# Fitting a minibinder to a helical Shewanella protein

How can one small protein cover a greasy surface while also satisfying the charges beside it? That is the problem posed by this site on a putative DNA-binding protein from Shewanella, where helices rich in leucine, valine and isoleucine also carry aspartate and glutamate. Covering the nonpolar groups releases water, but burying a carboxylate without a partner is costly.

Target sequence (possibly a single domain of the protein): MNIARVKKLVDDLQAEMPFIRRLNSKQDYLAALNLVEALIDDLDANALLLDLLVLRINEYEEQSDEFKDFNNAVKNTDKGTAVLRVLMDQHGLKVTDFQHEIGDATTVSLIIDEKMPLSLAQRQKLAMRFNIPSAIFI

Starting binder, 63 residues in three helices with loops: MSEREREIRYLRARLKLVEKSKGDPDRRVFLSFVLREAIRAAENGGSVEEVLAAFPLEDLARR

Co-folded model of the target and the binder:
Amino acid sequence: MNIARVKKLVDDLQAEMPFIRRLNSKQDYLAALNLVEALIDDLDANALLLDLLVLRINEYEEQSDEFKDFNNAVKNTDKGTAVLRVLMDQHGLKVTDFQHEIGDATTVSLIIDEKMPLSLAQRQKLAMRFNIPSAIFI
Amino acid sequence: MSEREREIRYLRARLKLVEKSKGDPDRRVFLSFVLREAIRAAENGGSVEEVLAAFPLEDLARR
């Protein structure tokens, strides 16, 4: 490994893309997002640059005041009920369509209304049915 | 490209960002799911905004 050459290449990248060090403004953030959109057509060739952009974009979103409501929603939403409602809507399913995974329509209605939680067994069966990780329901 | 096609392309970019993230794995799994459902809605003539609002994550679709 030639460390002097590696340092030179990193310096050249930073000169071309000053925001790759840190996103310091909304303008930097939007530029980083636009660059990601340009790079996603060839994920293998662009993997390293995409990894760097992901890191900077995630840091900006986690630290920015404008994303506080978004970050709180990600942390605090009762995901199980919201996931079930969205799956029902997307697949045209009704409260009567979960006999195997949940139980009768009354039980499904109570879960959707947040008056009863999904059990571990119900979450596992739903995850299997829809081919999604069971952690989604936590 | 159409507005719907541009929306799907943006959502796919957001999904790749989430999938490549190295932070909290629970955040990655959850946001990946929400983005896949939003993309499915856009592809099937449904409402991206309604999917995102169910989690109140409307910011995923707009800057």

All structures here are models, and every verdict on binding is a prediction drawn from the modeled interface, with nothing measured. Each candidate is made from the incumbent, the best design so far, and compared with it. Mutations always refer to the binder.

## 1. Position 41

The mutation p.Ala41Leu is computed to be unfavorable. Ala41, in binder helix 2, only grazes the target's Gln90, and with leucine there the complex cannot be modeled with confidence. A branched hydrocarbon may sit poorly beside that polar amide, though no structure confirms this. The starting design remains the incumbent.

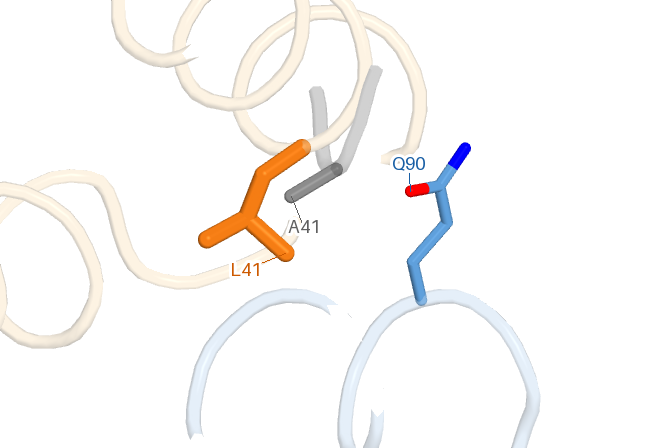
p.Ala41Leu beside target Gln90, with the old side chain gray, the new one orange and target residues blue, as in all the close-ups. Here and below, any dashes link polar atoms that lie close in one sampled model; the text follows the consensus of the predictions, so the two can differ.

## 2. Positions 17, 37 and 55

Together, p.Leu17Ala + p.Glu37Asp + p.Phe55Gln are computed to be unfavorable, and no dependable binding mode emerges. In the incumbent, Leu17 of helix 1 rests on target Val36, Val54 and Ile57. The binder's Glu37, in helix 2, leans on target Val86, while loop residue Phe55 covers target Ala82, Val83 and Val86. Each replacement offers less nonpolar surface, so lost packing is plausible, but the blame cannot be divided.

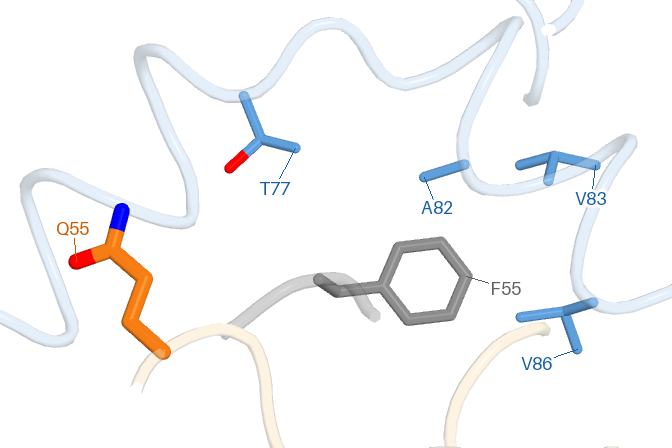
p.Phe55Gln laid onto the earlier design's pose, with target Thr77, Ala82, Val83 and Val86.

## 3. Positions 33 and 59

The pair p.Phe33Met + p.Asp59Glu is computed to be unfavorable. Phe33 projects from helix 2 against target Val83, Leu87, Ile132 and Ile136, and loop residue Asp59 touches target Phe70. The candidate's placement is uncertain. Flexible methionine may fill that hydrophobic patch less well than a rigid ring, although the longer acid at 59 could also contribute.

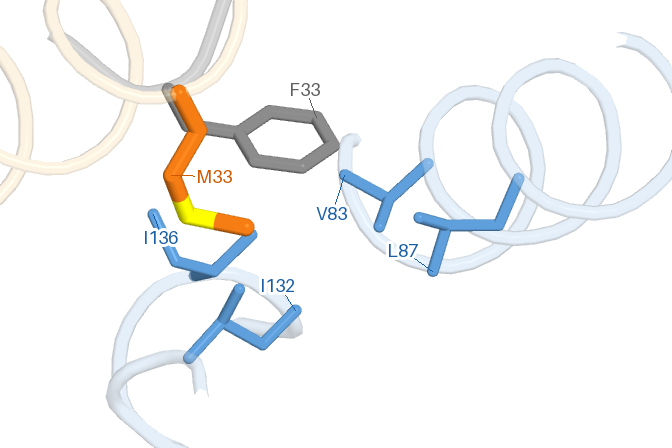
p.Phe33Met laid onto the earlier design's pose, among target Val83, Leu87, Ile132 and Ile136.

## 4. Positions 9 and 30

For p.Arg9Lys + p.Phe30Val, the computed effect is unfavorable. Arg9, in helix 1, forms a salt bridge with target Asp41 and a hydrogen bond to the backbone of target Glu37. Phe30, in helix 2, lies against target Val74 and Lys79. Lysine keeps the charge but lacks arginine's broad array of hydrogen-bond donors, and valine has much less reach than phenylalanine. Either might explain why no reliable complex is found.

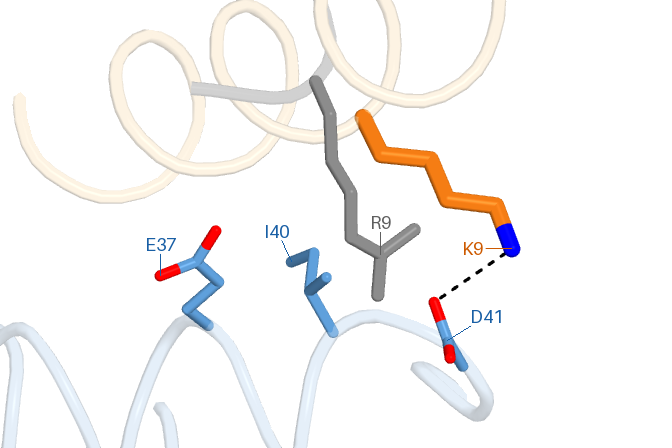
p.Arg9Lys near target Glu37, Ile40 and Asp41.

## 5. Positions 9, 13 and 57

The combination p.Arg9Glu + p.Ala13Glu + p.Leu57Met is computed to be strongly unfavorable and yields no trustworthy model. Arg9 pairs with target Asp41, and Ala13, a turn further along helix 1, sits against target Glu37. Glutamates at both positions would face acids, making repulsion a likely cause. The part played by loop position 57, where leucine contacts target Phe70, is unknown.

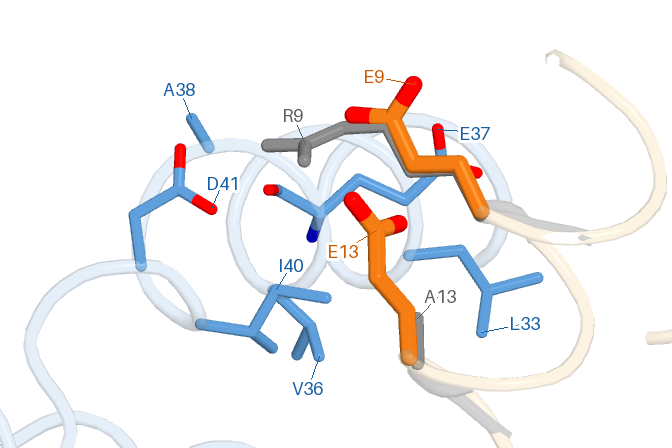
p.Ala13Glu and p.Arg9Glu laid onto the earlier design's pose, near target Glu37, Ile40 and Asp41.

## 6. Position 16

On its own, p.Lys16Val is computed to be strongly favorable. Lys16, in helix 1, lies against target Leu43 with no salt bridge to use its charge. Valine instead packs against target Ile40. Binder Arg9 now reaches Ile40 too, and binder Phe30 gains target Val83. A compact hydrocarbon probably suits this nonpolar spot better and lets the binder settle. This candidate becomes the incumbent.

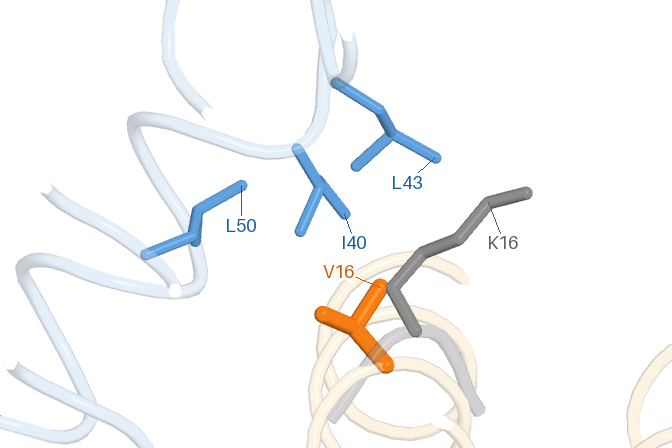
p.Lys16Val with target Ile40, Leu43 and Leu50.

## 7. Positions 31, 37 and 51

The set p.Leu31Val + p.Glu37Arg + p.Val51Pro is computed to be unfavorable. Shortening Leu31 in helix 2 loses its contact with target Val74. The binder's Glu37 only skims target Val86 and Gln90 in this incumbent, whereas Arg37 packs against both and makes a backbone hydrogen bond with Gln90. Binder Pro56 also gains target Ala73. Position 51 stays marginal, but proline lacks the backbone NH that a helix normally uses and may disturb helix 3. That cost, or the lost packing, could outweigh the new contacts.

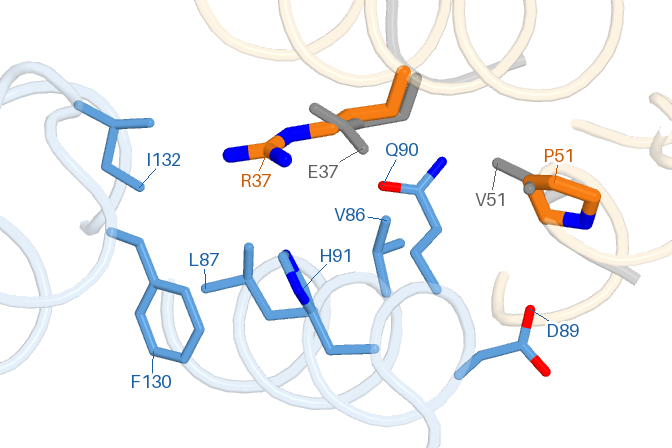
p.Glu37Arg and p.Val51Pro near target Val86, Asp89 and Gln90.

## 8. Position 63

The mutation p.Arg63Gln is computed to be about neutral, and the incumbent stays. The terminal Arg63 only brushes target Leu33 in the current model, and glutamine finds no lasting partner. Binder Arg62 picks up a salt bridge to target Glu37 and binder Asp59 meets target Phe70, while binder Arg27 leaves target Val74. The tail seems able to trade one contact for another.

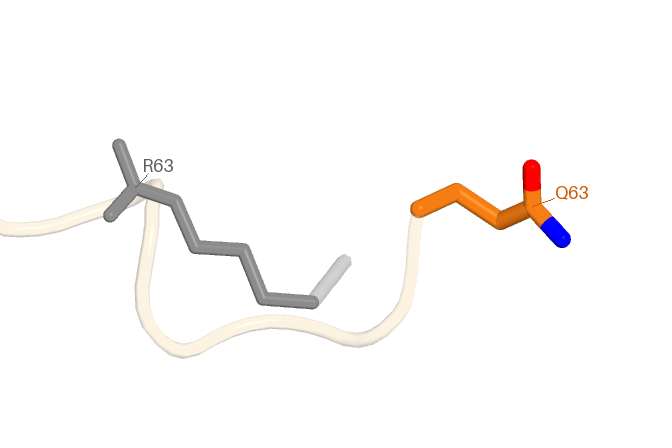
p.Arg63Gln with the old binder laid onto the new pose and no target residue near enough to draw.

## 9. Positions 21 and 59

Two loop mutations, p.Ser21Phe + p.Asp59Gln, are computed to be favorable. Ser21 scarcely reaches target Val54 and Asn58, but the phenyl ring packs against both. Asp59 has no persistent contact in the incumbent, whereas uncharged Gln59 lies against target Phe67 and Phe70.

Elsewhere on the binder, Ala13 gains target Ile40, Leu31 gains target Phe70 and Phe55 makes a backbone hydrogen bond with target Thr77, though Phe30 leaves target Val83. Wider coverage probably explains the gain, which belongs to the pair. Both mutations enter the incumbent.

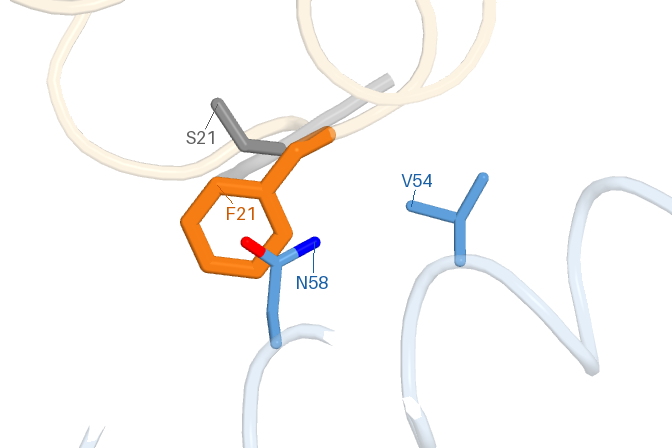
p.Ser21Phe with target Val54 and Asn58.

## 10. Position 20

The single mutation p.Lys20Asn is computed to be unfavorable. Lys20, in helix 1, does two jobs: its methylene groups lie along target Leu50 and Val54, and its tip forms a salt bridge with target Asp51. Short, neutral asparagine keeps only Val54. Binder Phe21 also loses Val54 and binder Phe55 loses its bond to target Thr77, although Arg9 adds packing on target Glu37. This position appears to need length and positive charge.

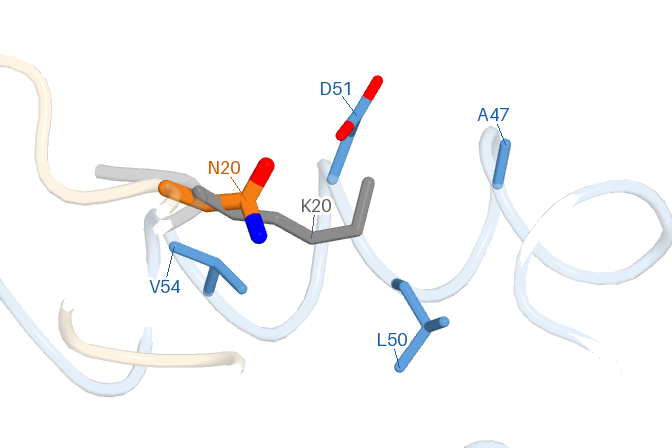
p.Lys20Asn with target Ala47, Leu50, Asp51 and Val54.

## 11. Positions 17, 20 and 37

Taken together, p.Leu17Ile + p.Lys20Arg + p.Glu37Leu are computed to be favorable. Ile17 keeps leucine's partners, target Val36, Val54 and Ile57. Arg20 preserves lysine's packing and the salt bridge to target Asp51, then adds packing against target Ala47 and a hydrogen bond to its backbone. At binder position 37, glutamate's contact with target Val86 gives way to a backbone hydrogen bond between leucine and target Gln90.

Binder Glu50 no longer sits near the like-charged target Asp89. Binder Phe30 gains target Ile136, and binder Phe33 exchanges target Leu87 for Pro133. Richer hydrogen bonding and less repulsion could both help, but no mutation is isolated. All three are carried forward in the new incumbent.

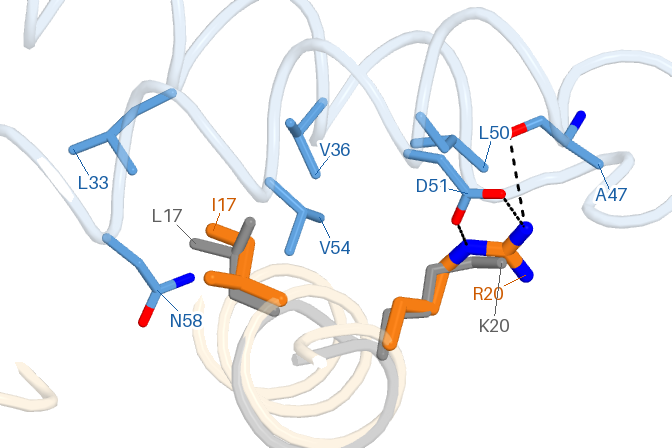
p.Lys20Arg and p.Leu17Ile with target Val36, Ala47, Leu50, Asp51 and Val54.

## 12. Position 41

Computed binding is essentially unchanged by p.Ala41Gln, which is not kept. Where alanine hardly meets target Gln90, glutamine hydrogen-bonds to it, while binder Arg63 loses a hydrogen bond to target Asn34. Compared with the earlier leucine, this suggests that the position tolerates a larger side chain if it is polar. An exposed hydrogen bond may earn little because water offers much the same.

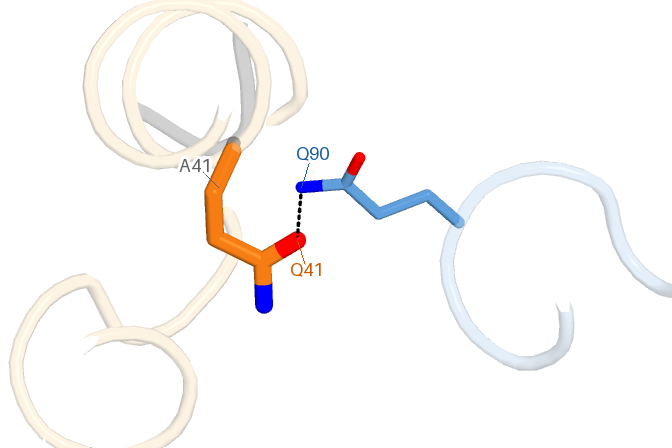
p.Ala41Gln beside target Gln90.

## 13. Positions 9, 40 and 55

The triple mutation p.Arg9Leu + p.Arg40Tyr + p.Phe55Leu is computed to be strongly unfavorable, leaving the binding mode unresolved. Leucine cannot supply Arg9's bonds to target Glu37 and Asp41, and at 55 it offers less surface than the ring covering target Ala82, Val83 and Val86. Arg40, in helix 2, has only glancing contact with target Gln90 and His91. The other two changes are therefore likelier causes, though neither is tested separately here.

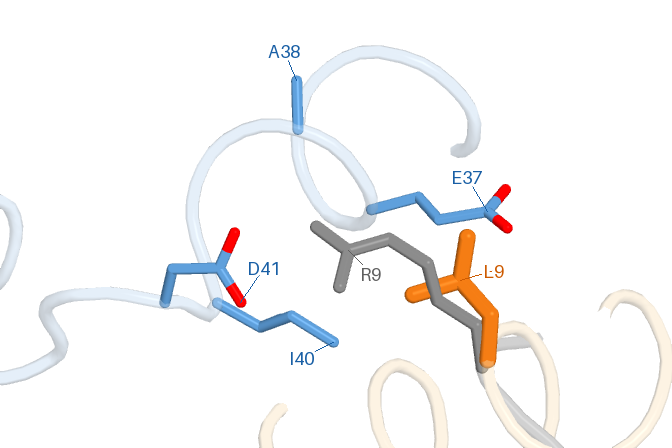
p.Arg9Leu laid onto the earlier design's pose, near target Glu37, Ile40 and Asp41.

## 14. Position 26

The mutation p.Asp26Glu is computed to make no real difference. Asp26, in helix 2, just reaches target Ala135, and glutamate holds no stable contact. Neighboring binder Arg27 gains a salt bridge to target Glu61 without a net benefit. Position 26 seems peripheral, and the incumbent stands.

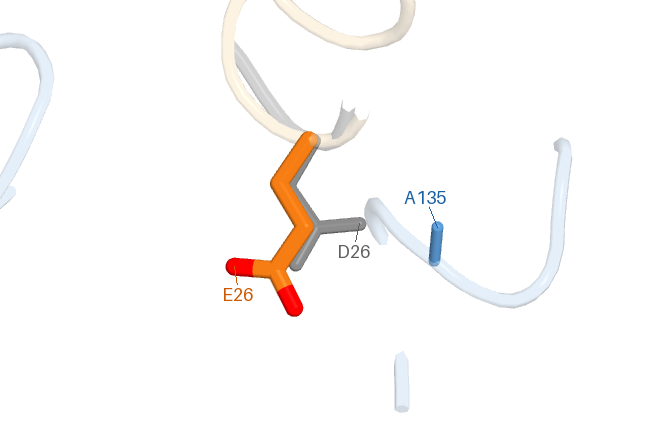
p.Asp26Glu near target Ala135.

## 15. Position 55

Alone, p.Phe55Asn is computed to be unfavorable. Phe55 covers target Ala82, Val83 and Val86 and makes a backbone hydrogen bond with target Thr77, while asparagine merely brushes Ala82 and Val86. Binder Phe30 and Leu37 take up contacts on the vacated patch, but binder Val29 and Phe33 lose target Pro133, and Phe30 loses target Ile136. Helix 2 seems to compensate at the expense of its own packing. A need for a large nonpolar group at 55 also fits the candidates that carried glutamine or leucine there.

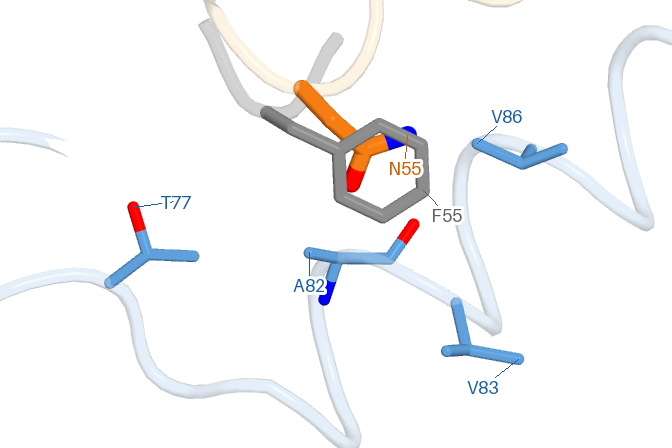
p.Phe55Asn with target Thr77, Ala82, Val83 and Val86.

## 16. Positions 9, 33 and 57

For p.Arg9Tyr + p.Phe33Ser + p.Leu57Arg, the computed result is strongly unfavorable. The binder adopts a different pose, with Tyr9 against target Leu43 and away from arginine's acidic partners. Ser33 retains only target Ile136 from the ring's hydrophobic patch, and Arg57 loses leucine's hold on target Phe70. Weakening several separate anchors at once probably lets the binder move.

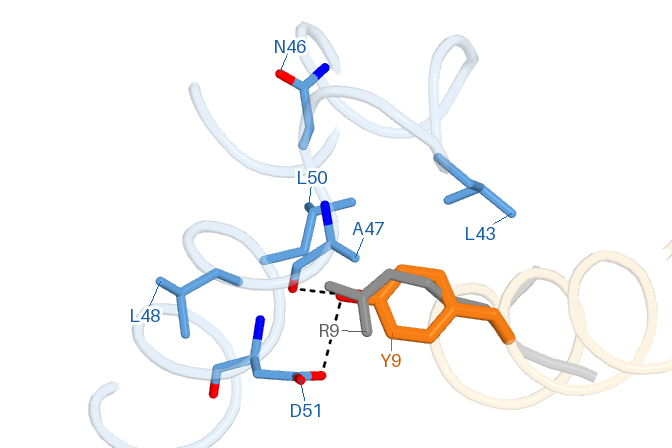
p.Arg9Tyr with the old binder laid onto the new pose, near target Leu43, Ala47 and Leu50.

## 17. Position 9

By itself, p.Arg9Gly is computed to be strongly unfavorable. The salt bridge to target Asp41, the hydrogen bond to the backbone of target Glu37 and the packing on Glu37 and Ile40 all disappear, leaving a faint touch on target Leu43. Binder Gln59 also loses a hydrogen bond to the backbone of target Glu66. Glycine may additionally loosen helix 1. Still, every candidate that replaces Arg9 fares worse, which suggests that arginine's combination of reach, charge and hydrogen bonding matters.

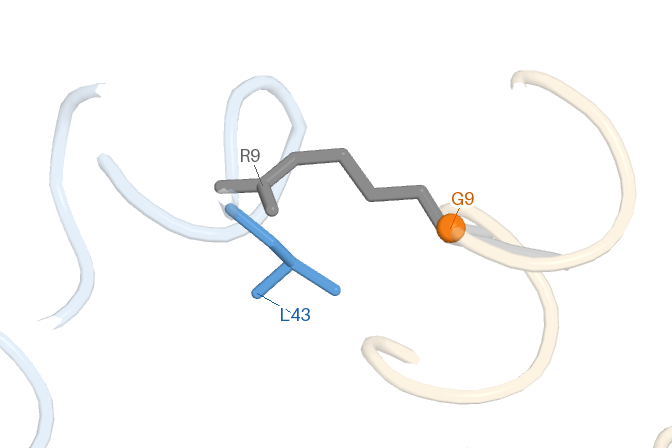
p.Arg9Gly with the old binder laid onto the new pose, near target Leu43.

## 18. Positions 21 and 57

The pair p.Phe21Tyr + p.Leu57Phe is computed to be roughly neutral and is not adopted. Tyr21 keeps target Asn58 but loses Val54, while Phe57 extends leucine's contact with target Phe70 to Ala73 and Val74. Binder Arg27 gains a hydrogen bond to target Asn71. Meanwhile, the binder's Arg20 packing on target Ala47, Gln59 bond to target Glu66 and Arg63 bond to target Asn34 are lost. The gains and losses may simply cancel.

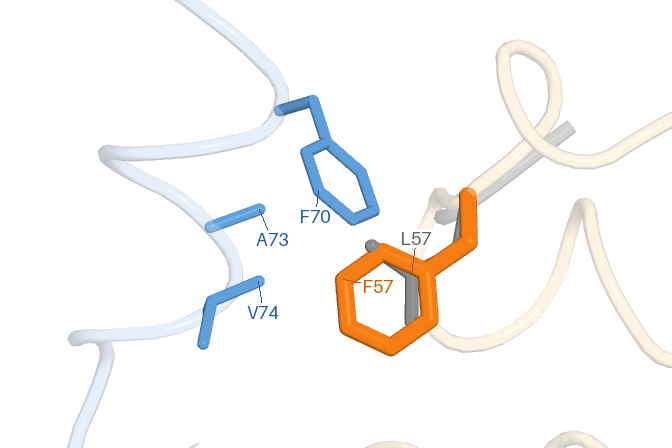
p.Leu57Phe with target Phe70, Ala73 and Val74.

## The resulting design and what the target wants

The best design overall is candidate 11, carrying p.Lys16Val + p.Leu17Ile + p.Lys20Arg + p.Ser21Phe + p.Glu37Leu + p.Asp59Gln. Its interface is modeled with confidence, and it is predicted to bind far better than the starting design.

Its sequence: MSEREREIRYLRARLVIVERFKGDPDRRVFLSFVLRLAIRAAENGGSVEEVLAAFPLEQLARR

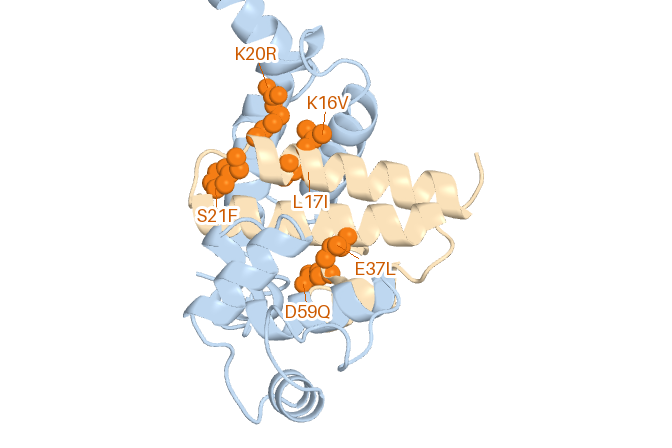
The whole final complex, with the target pale blue, the binder pale orange and side chains that differ from the start as orange spheres.

Along binder helix 1, the predictions favor long cationic side chains that cross nonpolar surface to reach an acid: arginine at 9 for target Asp41, and arginine or lysine at 20 for target Asp51. Between them, they favor a compact hydrophobic residue at 16, against target Ile40 and Leu43, and leucine or isoleucine at 17, against target Val36, Val54 and Ile57.

On the target's other hydrophobic patches, the predictions favor keeping the binder's phenylalanines. Phe55, over target Ala82, Val83 and Val86, has direct support, whereas Phe30 and Phe33 were changed only alongside other residues. An aromatic ring at binder 21, glutamine at 59 and leucine at 37 likewise have support only in combination. Binder positions 26 and 63 tolerate the modest changes tried, and 41 accepts alanine or glutamine.

The predictions argue against replacing Arg9, putting short, neutral residues at 20 or 55, and placing leucine at 41. With less certainty, they also discourage acids facing target Glu37 and Asp41, proline within helix 3, and trimming the nonpolar side chains that anchor helix 2.